Side-chain swaps in a minibinder against a dehydratase

The target is 3-hydroxyacyl-ACP dehydratase from Bacteroidota.

Target sequence: MLLKDFYTILEIDKKDIDNATALIELNKNHEIYKGHFPNNPVVPGVCLTQLIKEIIEVIEKKDLMLVYADYIKFMAIVNPEINNKLYIDLKIKVKENNNIQVTSETHFNGTVFYKFKGDFKAK

Starting binder: MTKEQLMELYEELIKVLKEKGWKYAALADDDLPIIVFTTKKGNPYDVYLGLPIMILLQLDENGIYNVEIFNSNPEKAMKEFIEFLKQ

A model of the two together, with the target as the first chain:
């Protein structure tokens, strides 16, 4: 797990075969925020992307690699001192080539922070 | 690109960041290095370097990310980015 001590998974709700929601809690005291940014903590965008991969790995019980990104959209900055809990809505489809296509939205309290669509492959 | 070639590019980026004296954090576990850093002038960058994909993010002064996605040939993209940083 690349993001060790960065977050904890509070809940995963597998709504059906294609849909899940995760609730995570960020570690607002993580050392990365000392440099990103002093007195203004911002979750790095690549960490939001890696978080998607790690949650899918938990759901699918597989080690995965990101092999294609259709889009990555940042709708609002995540400041963990303001928003330390995030919902991640996931639509998961296994393609004919066995790649896993994920469409996701990261949000909390009506604010959408991050949208991702891409493909993962089993390692 | 092989995993060995990926790690060579990762180490080259870190070497450039050290030579420039720029602050960085490297989050490498398993196969996928993530590097976040800020240039001397205060320009923040996020790098996701994997196989076969590279993602390059730049956060501007207005809090807007400039996003570049390289779905193929991450070796070329990373080499070009490293040369850009050396200038």

All structures and binding effects here are computed estimates that experiments would have to confirm.

The first variant is D29Y+V36Y. The binder's loop residue Asp29 hydrogen-bonds to the backbone of target Met1, and Val36, in strand 2, rests against target Ile32, His36 and Pro44. The pair is predicted to bind worse, so the starting binder remains the working design. Tyr29 touches Met1 without that bond, while Tyr36 bonds to the Ile32 backbone and meets Gly35 but leaves Pro44. The ring may be too bulky there, though either swap could be responsible.

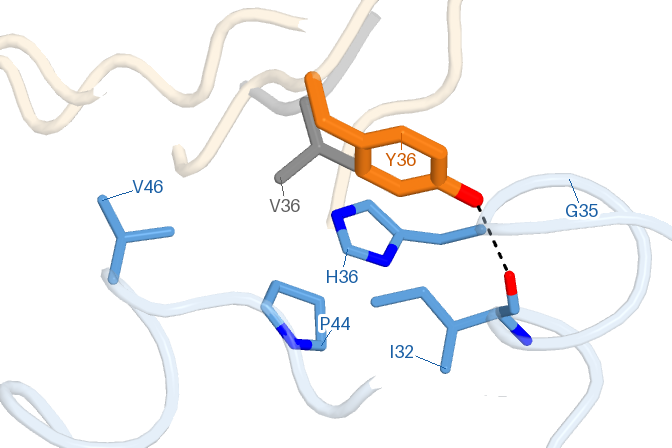
V36Y with target Ile32, Gly35, His36 and Pro44, showing the old side chain in gray, the new one in orange and the target's residues in blue. In every panel, a dashed line is a polar contact in that particular model; a bond that most other predictions lack is treated as absent in the text.

V47T changes a strand 3 valine that only grazes target Val46. Predicted binding is far worse, and the swap is dropped. The variant has no reliable placement on the target. Threonine is about valine's size but polar, so this position may need a hydrophobic side chain to support the binder's own fold.

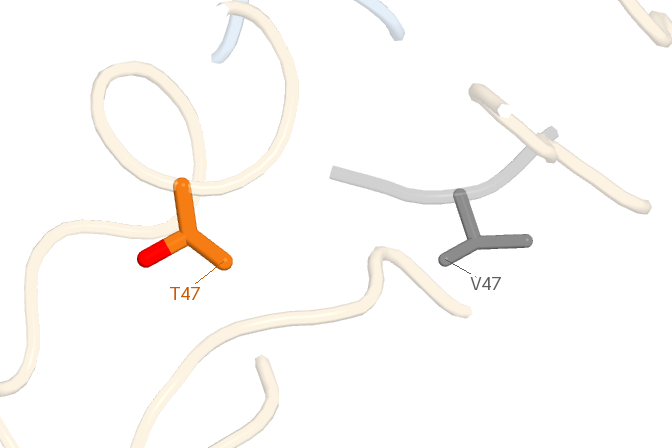
V47T laid onto the earlier design's pose, with no target residue near enough to draw.

L51M alters a loop leucine in faint contact with target Met65, Leu66 and Val67. It is predicted to bind about the same and is not kept. Methionine just brushes Met65 and Leu66, apparently adding little.

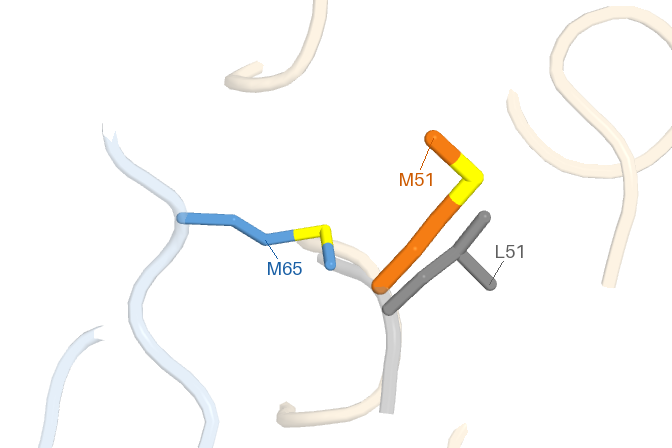
L51M beside target Met65.

V47E returns to the binder valine at the fringe of target Val46. This variant is predicted to bind far worse and is discarded. Again no dependable pose emerges. With both a small polar and a charged replacement faring badly, disruption inside the binder seems likelier than a lost target contact.

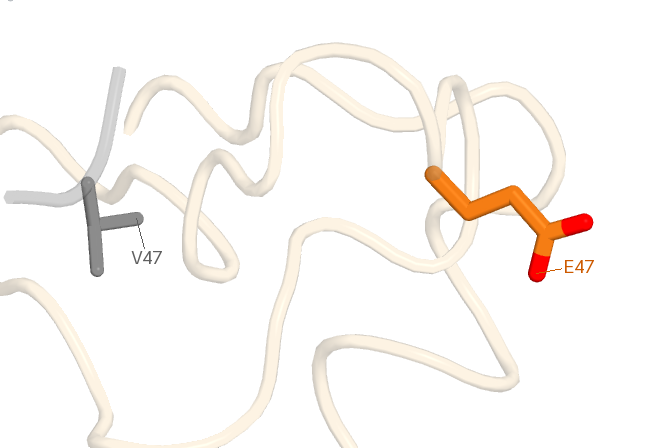
V47E laid onto the earlier design's pose, with no target residue close enough to show.

L51I revisits the leucine skimming target Met65, Leu66 and Val67. Predicted binding is essentially unchanged, and leucine stays. Isoleucine also makes only glancing contact, suggesting that similar hydrophobic residues are interchangeable here.

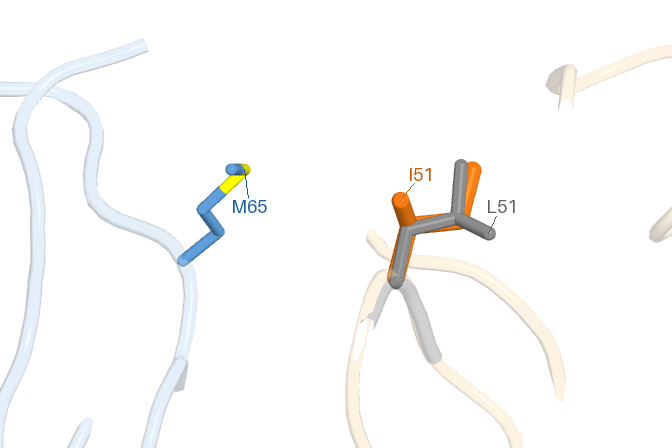
L51I beside target Met65.

In A25R+D46E, the binder's strand 1 Ala25 hardly reaches target Ile32, while strand 3 Asp46 hydrogen-bonds to the backbone of target Gly45 and Val46. The variant is predicted to bind far better and becomes the working design. Arg25 forms a salt bridge with target Glu31. Glu46 keeps the backbone bonds and adds packing against target Pro44. Gly45 and Val46 begin a helix, where exposed backbone NH groups welcome a carboxylate, and the longer acid may fit more comfortably. The two swaps' shares cannot be separated.

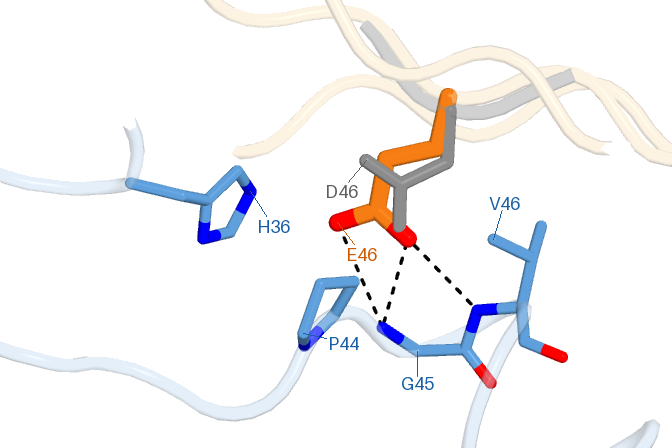
D46E with target His36, Pro44, Gly45 and Val46.

T38K+P52K replaces a strand 2 threonine lightly touching target Gly35 and Phe37, and a loop proline lying against target Val67. The prediction is for similar binding, so neither is adopted. Lys38 leans on Phe37 and Lys52 on Val67, probably through their hydrocarbon stems, but neither charge finds a partner.

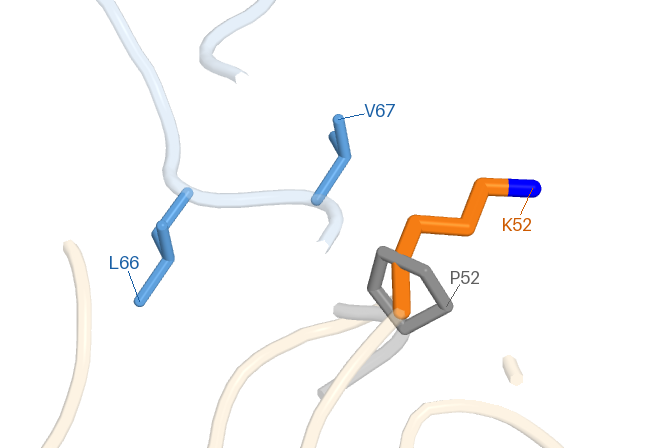
P52K near target Leu66 and Val67.

V36W+L59A changes the valine against target Ile32, His36 and Pro44, and a strand 4 leucine against target Phe37 and Ile77. Together they are predicted to bind far worse and are set aside. Tryptophan misses Pro44, as tyrosine did, and alanine loses Ile77 and scarcely reaches Phe37. Binder Tyr65 also loses its hold on target Gly45 and Phe74. Crowding at one site, a gap at the other, or both could explain this.

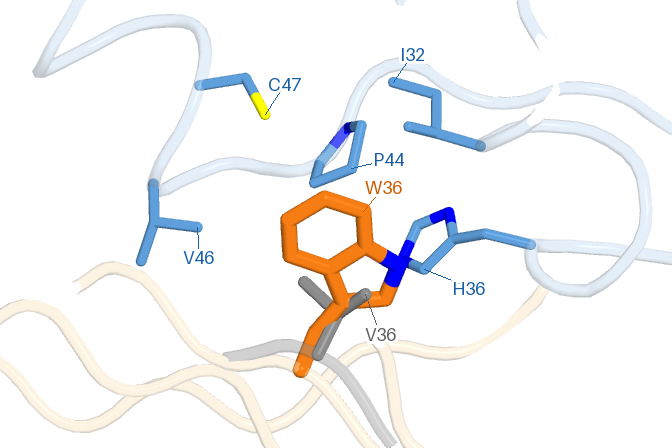
V36W with target Ile32, His36, Pro44 and Val46.

Y65R replaces the strand 5 tyrosine that hydrogen-bonds to the backbone of target Gly45 and lies against target Phe74. The variant is predicted to bind far worse, so tyrosine stays. Arginine makes no lasting contact. A flexible, charged chain seems a poor substitute for a rigid ring that offers hydrophobic surface and a well-placed hydroxyl.

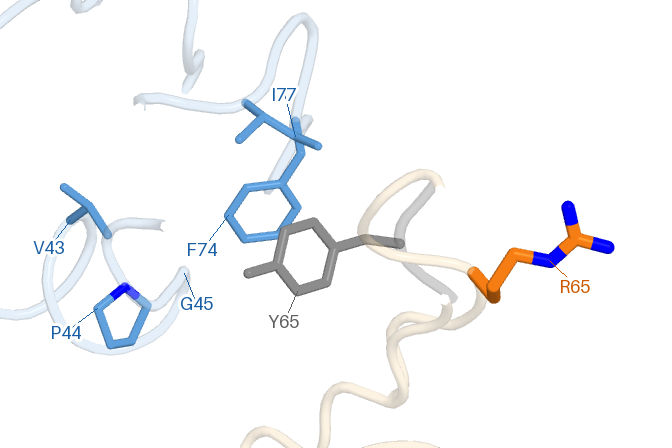
Y65R with target Pro44, Gly45, Phe74 and Ile77.

L32F+E46L alters a loop leucine with no consistent contact in the working design, and the glutamate bonded to the backbone of target Gly45 and Val46. Binding is predicted to be far worse, and both are rejected. Phe32 reaches target Met65. Leu46 still touches target Pro44 and Val46, but its side chain cannot hydrogen-bond. Covering backbone NH groups without a partner is a plausible cost, although Phe32 may contribute too.

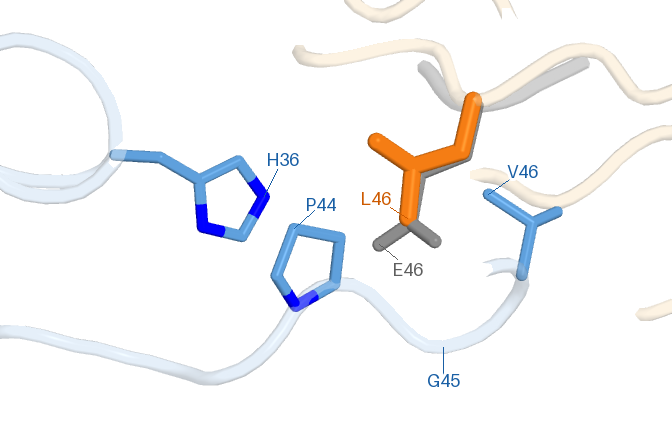
E46L with target His36, Pro44, Gly45 and Val46.

P44M swaps the binder's strand 3 proline, which sits against target Phe37. It is predicted to bind worse and is not carried forward. Methionine keeps Phe37 and adds target His36, yet binder Tyr48 loses its contact with target Val46 and its bond to target Gln50. Proline's rigidity may help position the strand.

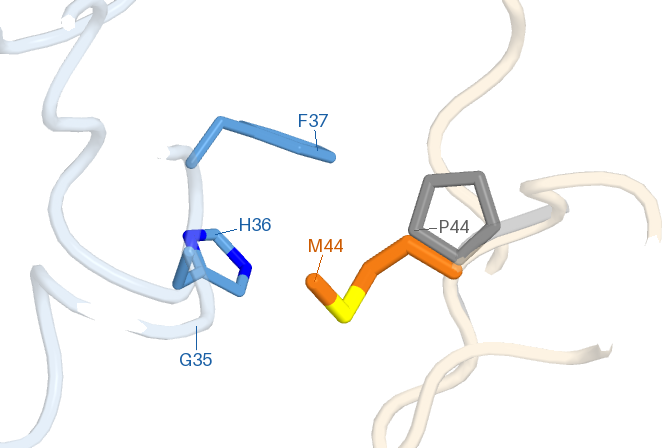
P44M with target Gly35, His36 and Phe37.

I53S+I69Y changes a loop isoleucine touching target Leu66, Tyr68 and Ala69, and a strand 5 isoleucine touching target Ala69, Tyr71 and Ile72. Predicted binding holds roughly level, and the working design stands. Ser53 retains only Leu66, while Tyr69 trades Tyr71 for target Asp70 and bonds to its backbone. Losses and gains may cancel, or this edge may simply be tolerant.

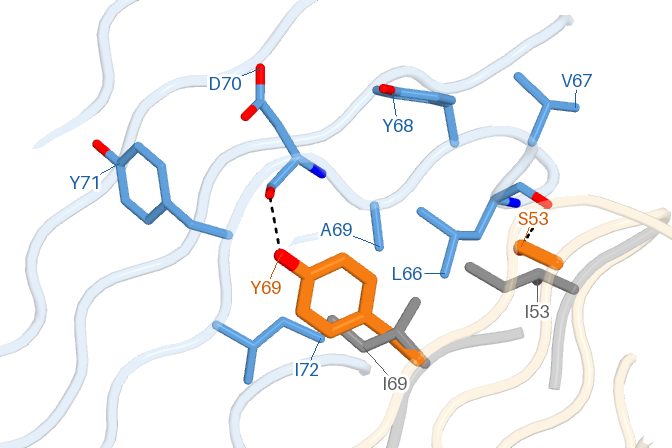
I53S+I69Y along the target strand from Leu66 to Ile72.

Y65A shortens the tyrosine that engages target Gly45 and Phe74. The result is predicted to bind far worse and is dropped. Alanine still touches Phe74 but, like arginine, lacks the Gly45 bond. That shared loss suggests the hydroxyl matters, though neither swap separates it from the ring.

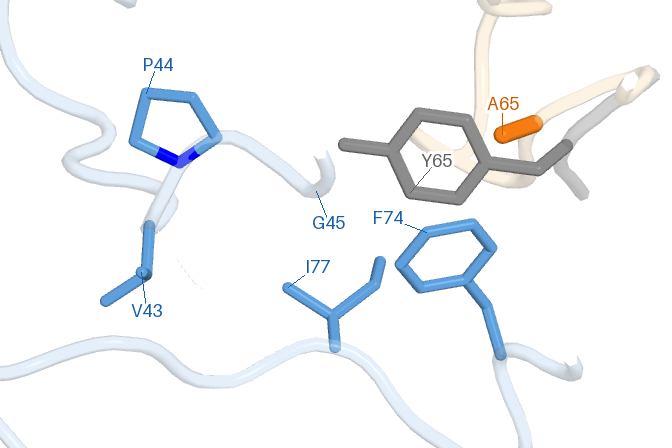
Y65A with target Pro44, Gly45, Phe74 and Ile77.

L32E changes the loop leucine that has no stable partner on the target. The variant is predicted to bind better and becomes the working design. Glu32 forms salt bridges with target Lys53 and Lys123 and lies against target Met65. An acid probably suits this positively charged patch better than a hydrocarbon does.

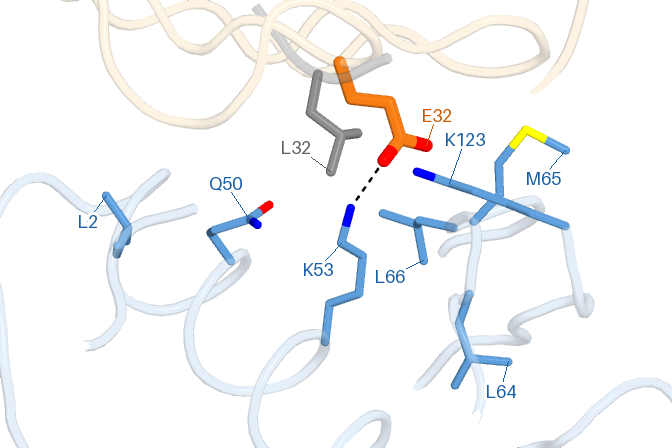
L32E with target Gln50, Lys53, Met65 and Lys123.

A28E+L57K replaces a strand 1 alanine just short of target Met1, Leu2 and Gln50, and a strand 4 leucine nestled against target Gly45, Val46 and Phe74. Far worse binding is predicted, so neither is kept. Glu28 merely brushes Met1, and Lys57 retains only Phe74. Nearby, binder Leu59 loses its contacts and Tyr65 its backbone bond. Charge in this hydrophobic cluster is the likelier cause, though it is not tested alone.

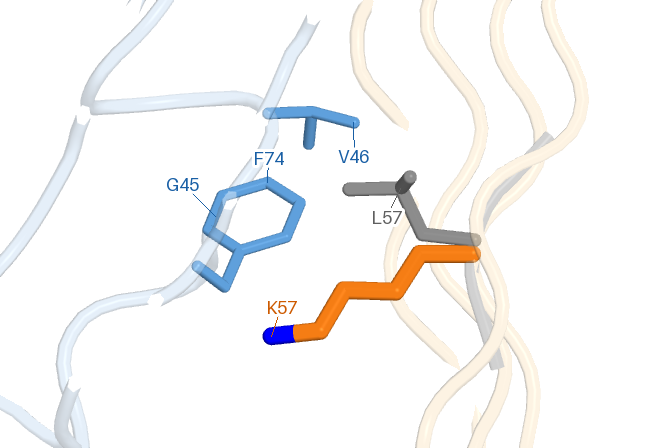
L57K with target Gly45, Val46 and Phe74.

A28K changes that same alanine at the margin of target Met1, Leu2 and Gln50. It is predicted to bind about equally, and alanine stays. Lysine reaches Met1 and Gln50 but comes close to target Lys53, so repulsion may offset the added packing.

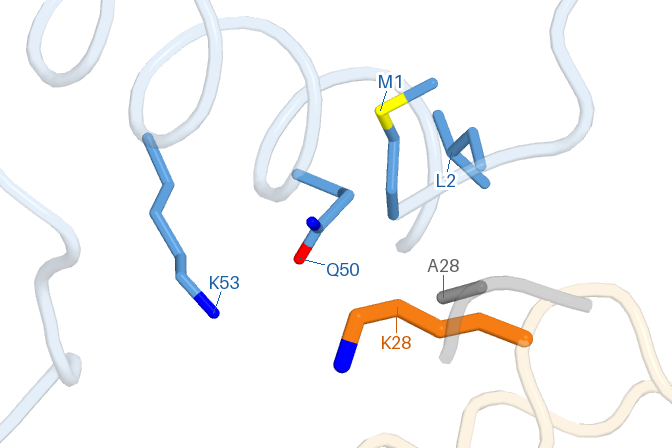
A28K with target Met1, Leu2, Gln50 and Lys53.

P33V replaces a strand 2 proline that makes no regular target contact. This variant is predicted to bind better and becomes the working design. Valine itself hardly touches target Leu2, but binder Glu32 and Ile34 now pack against that residue, and Glu32 bonds to target Gln50. The benefit is probably indirect: valine favors strands and restores a backbone NH, which may seat its neighbors better.

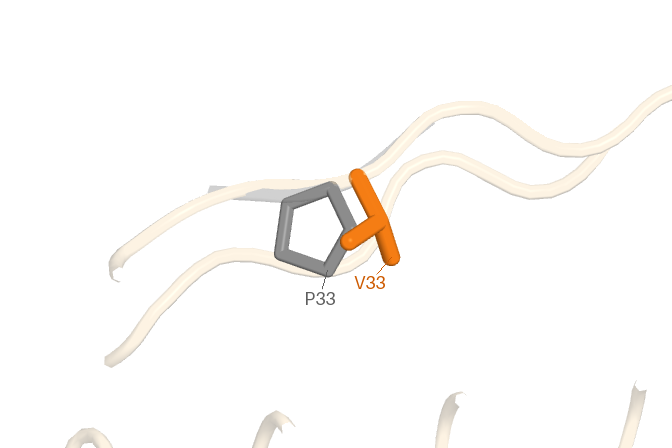
P33V, with no target residue near enough to draw.

V67A trims a strand 5 valine resting on target Phe74. Little change in binding is predicted, and valine is retained. Alanine contacts target Ile72 instead, while binder Ile55 loses that contact, so the packing seems merely to rearrange.

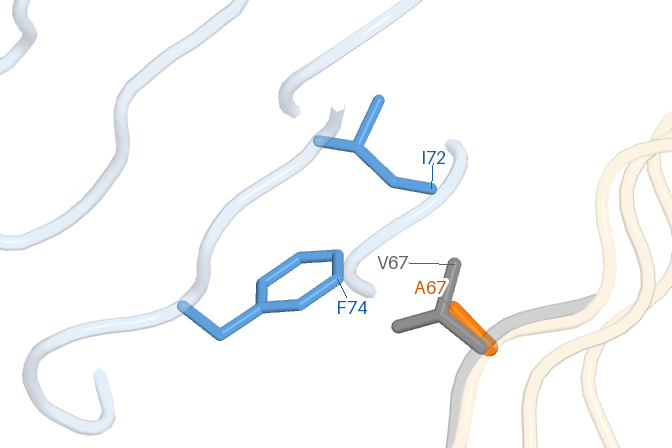
V67A with target Ile72 and Phe74.

The best design overall carries A25R+D46E+L32E+P33V and is predicted to bind far better than the starting binder, with a confidently modelled interface.

Final binder: MTKEQLMELYEELIKVLKEKGWKYRALADDDEVIIVFTTKKGNPYEVYLGLPIMILLQLDENGIYNVEIFNSNPEKAMKEFIEFLKQ

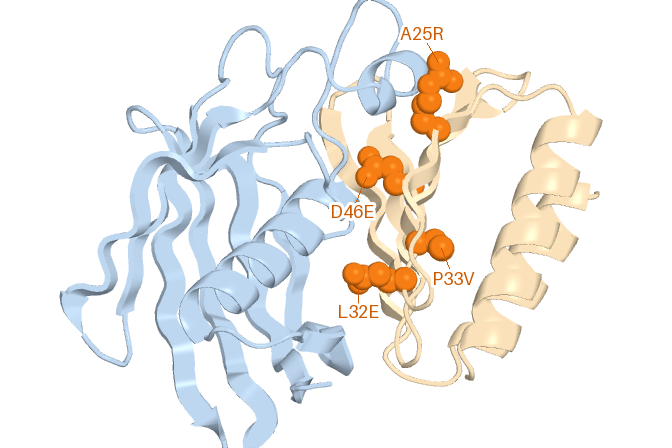
The whole final complex, with the target pale blue, the binder pale orange and the side chains that differ from the start as orange spheres.

The predictions favor a binder that meets the backbone at target Gly45 and Val46 with glutamate at position 46 and tyrosine at 65. In the final model, Glu46 also bonds to target His36. Around them, medium-sized hydrophobic side chains appear to fit: binder Ile34 on target Val46, Val36 on target Ile32 and Pro44, Leu57 on target Val46 and Phe74, and Leu59 on target Phe37 and Ile77.

At the rim, the predictions favor an acid at binder position 32, facing target Lys53. Arg25 accompanies the largest gain, though it ends up bonded to the backbone of target Glu31 rather than salt-bridged. Binder Val33, Pro44 and Val47 seem to matter through the shape they support, while positions 28, 38, 51, 52, 53, 67 and 69 tolerate the swaps tried, some only in pairs.

The predictions argue against polar residues at binder position 47 and against replacing its Tyr65 or Pro44. With less certainty, because the swaps came in pairs, they also disfavor large rings at 36, a hydrophobic residue at 46, charge at 57 and a short side chain at 59.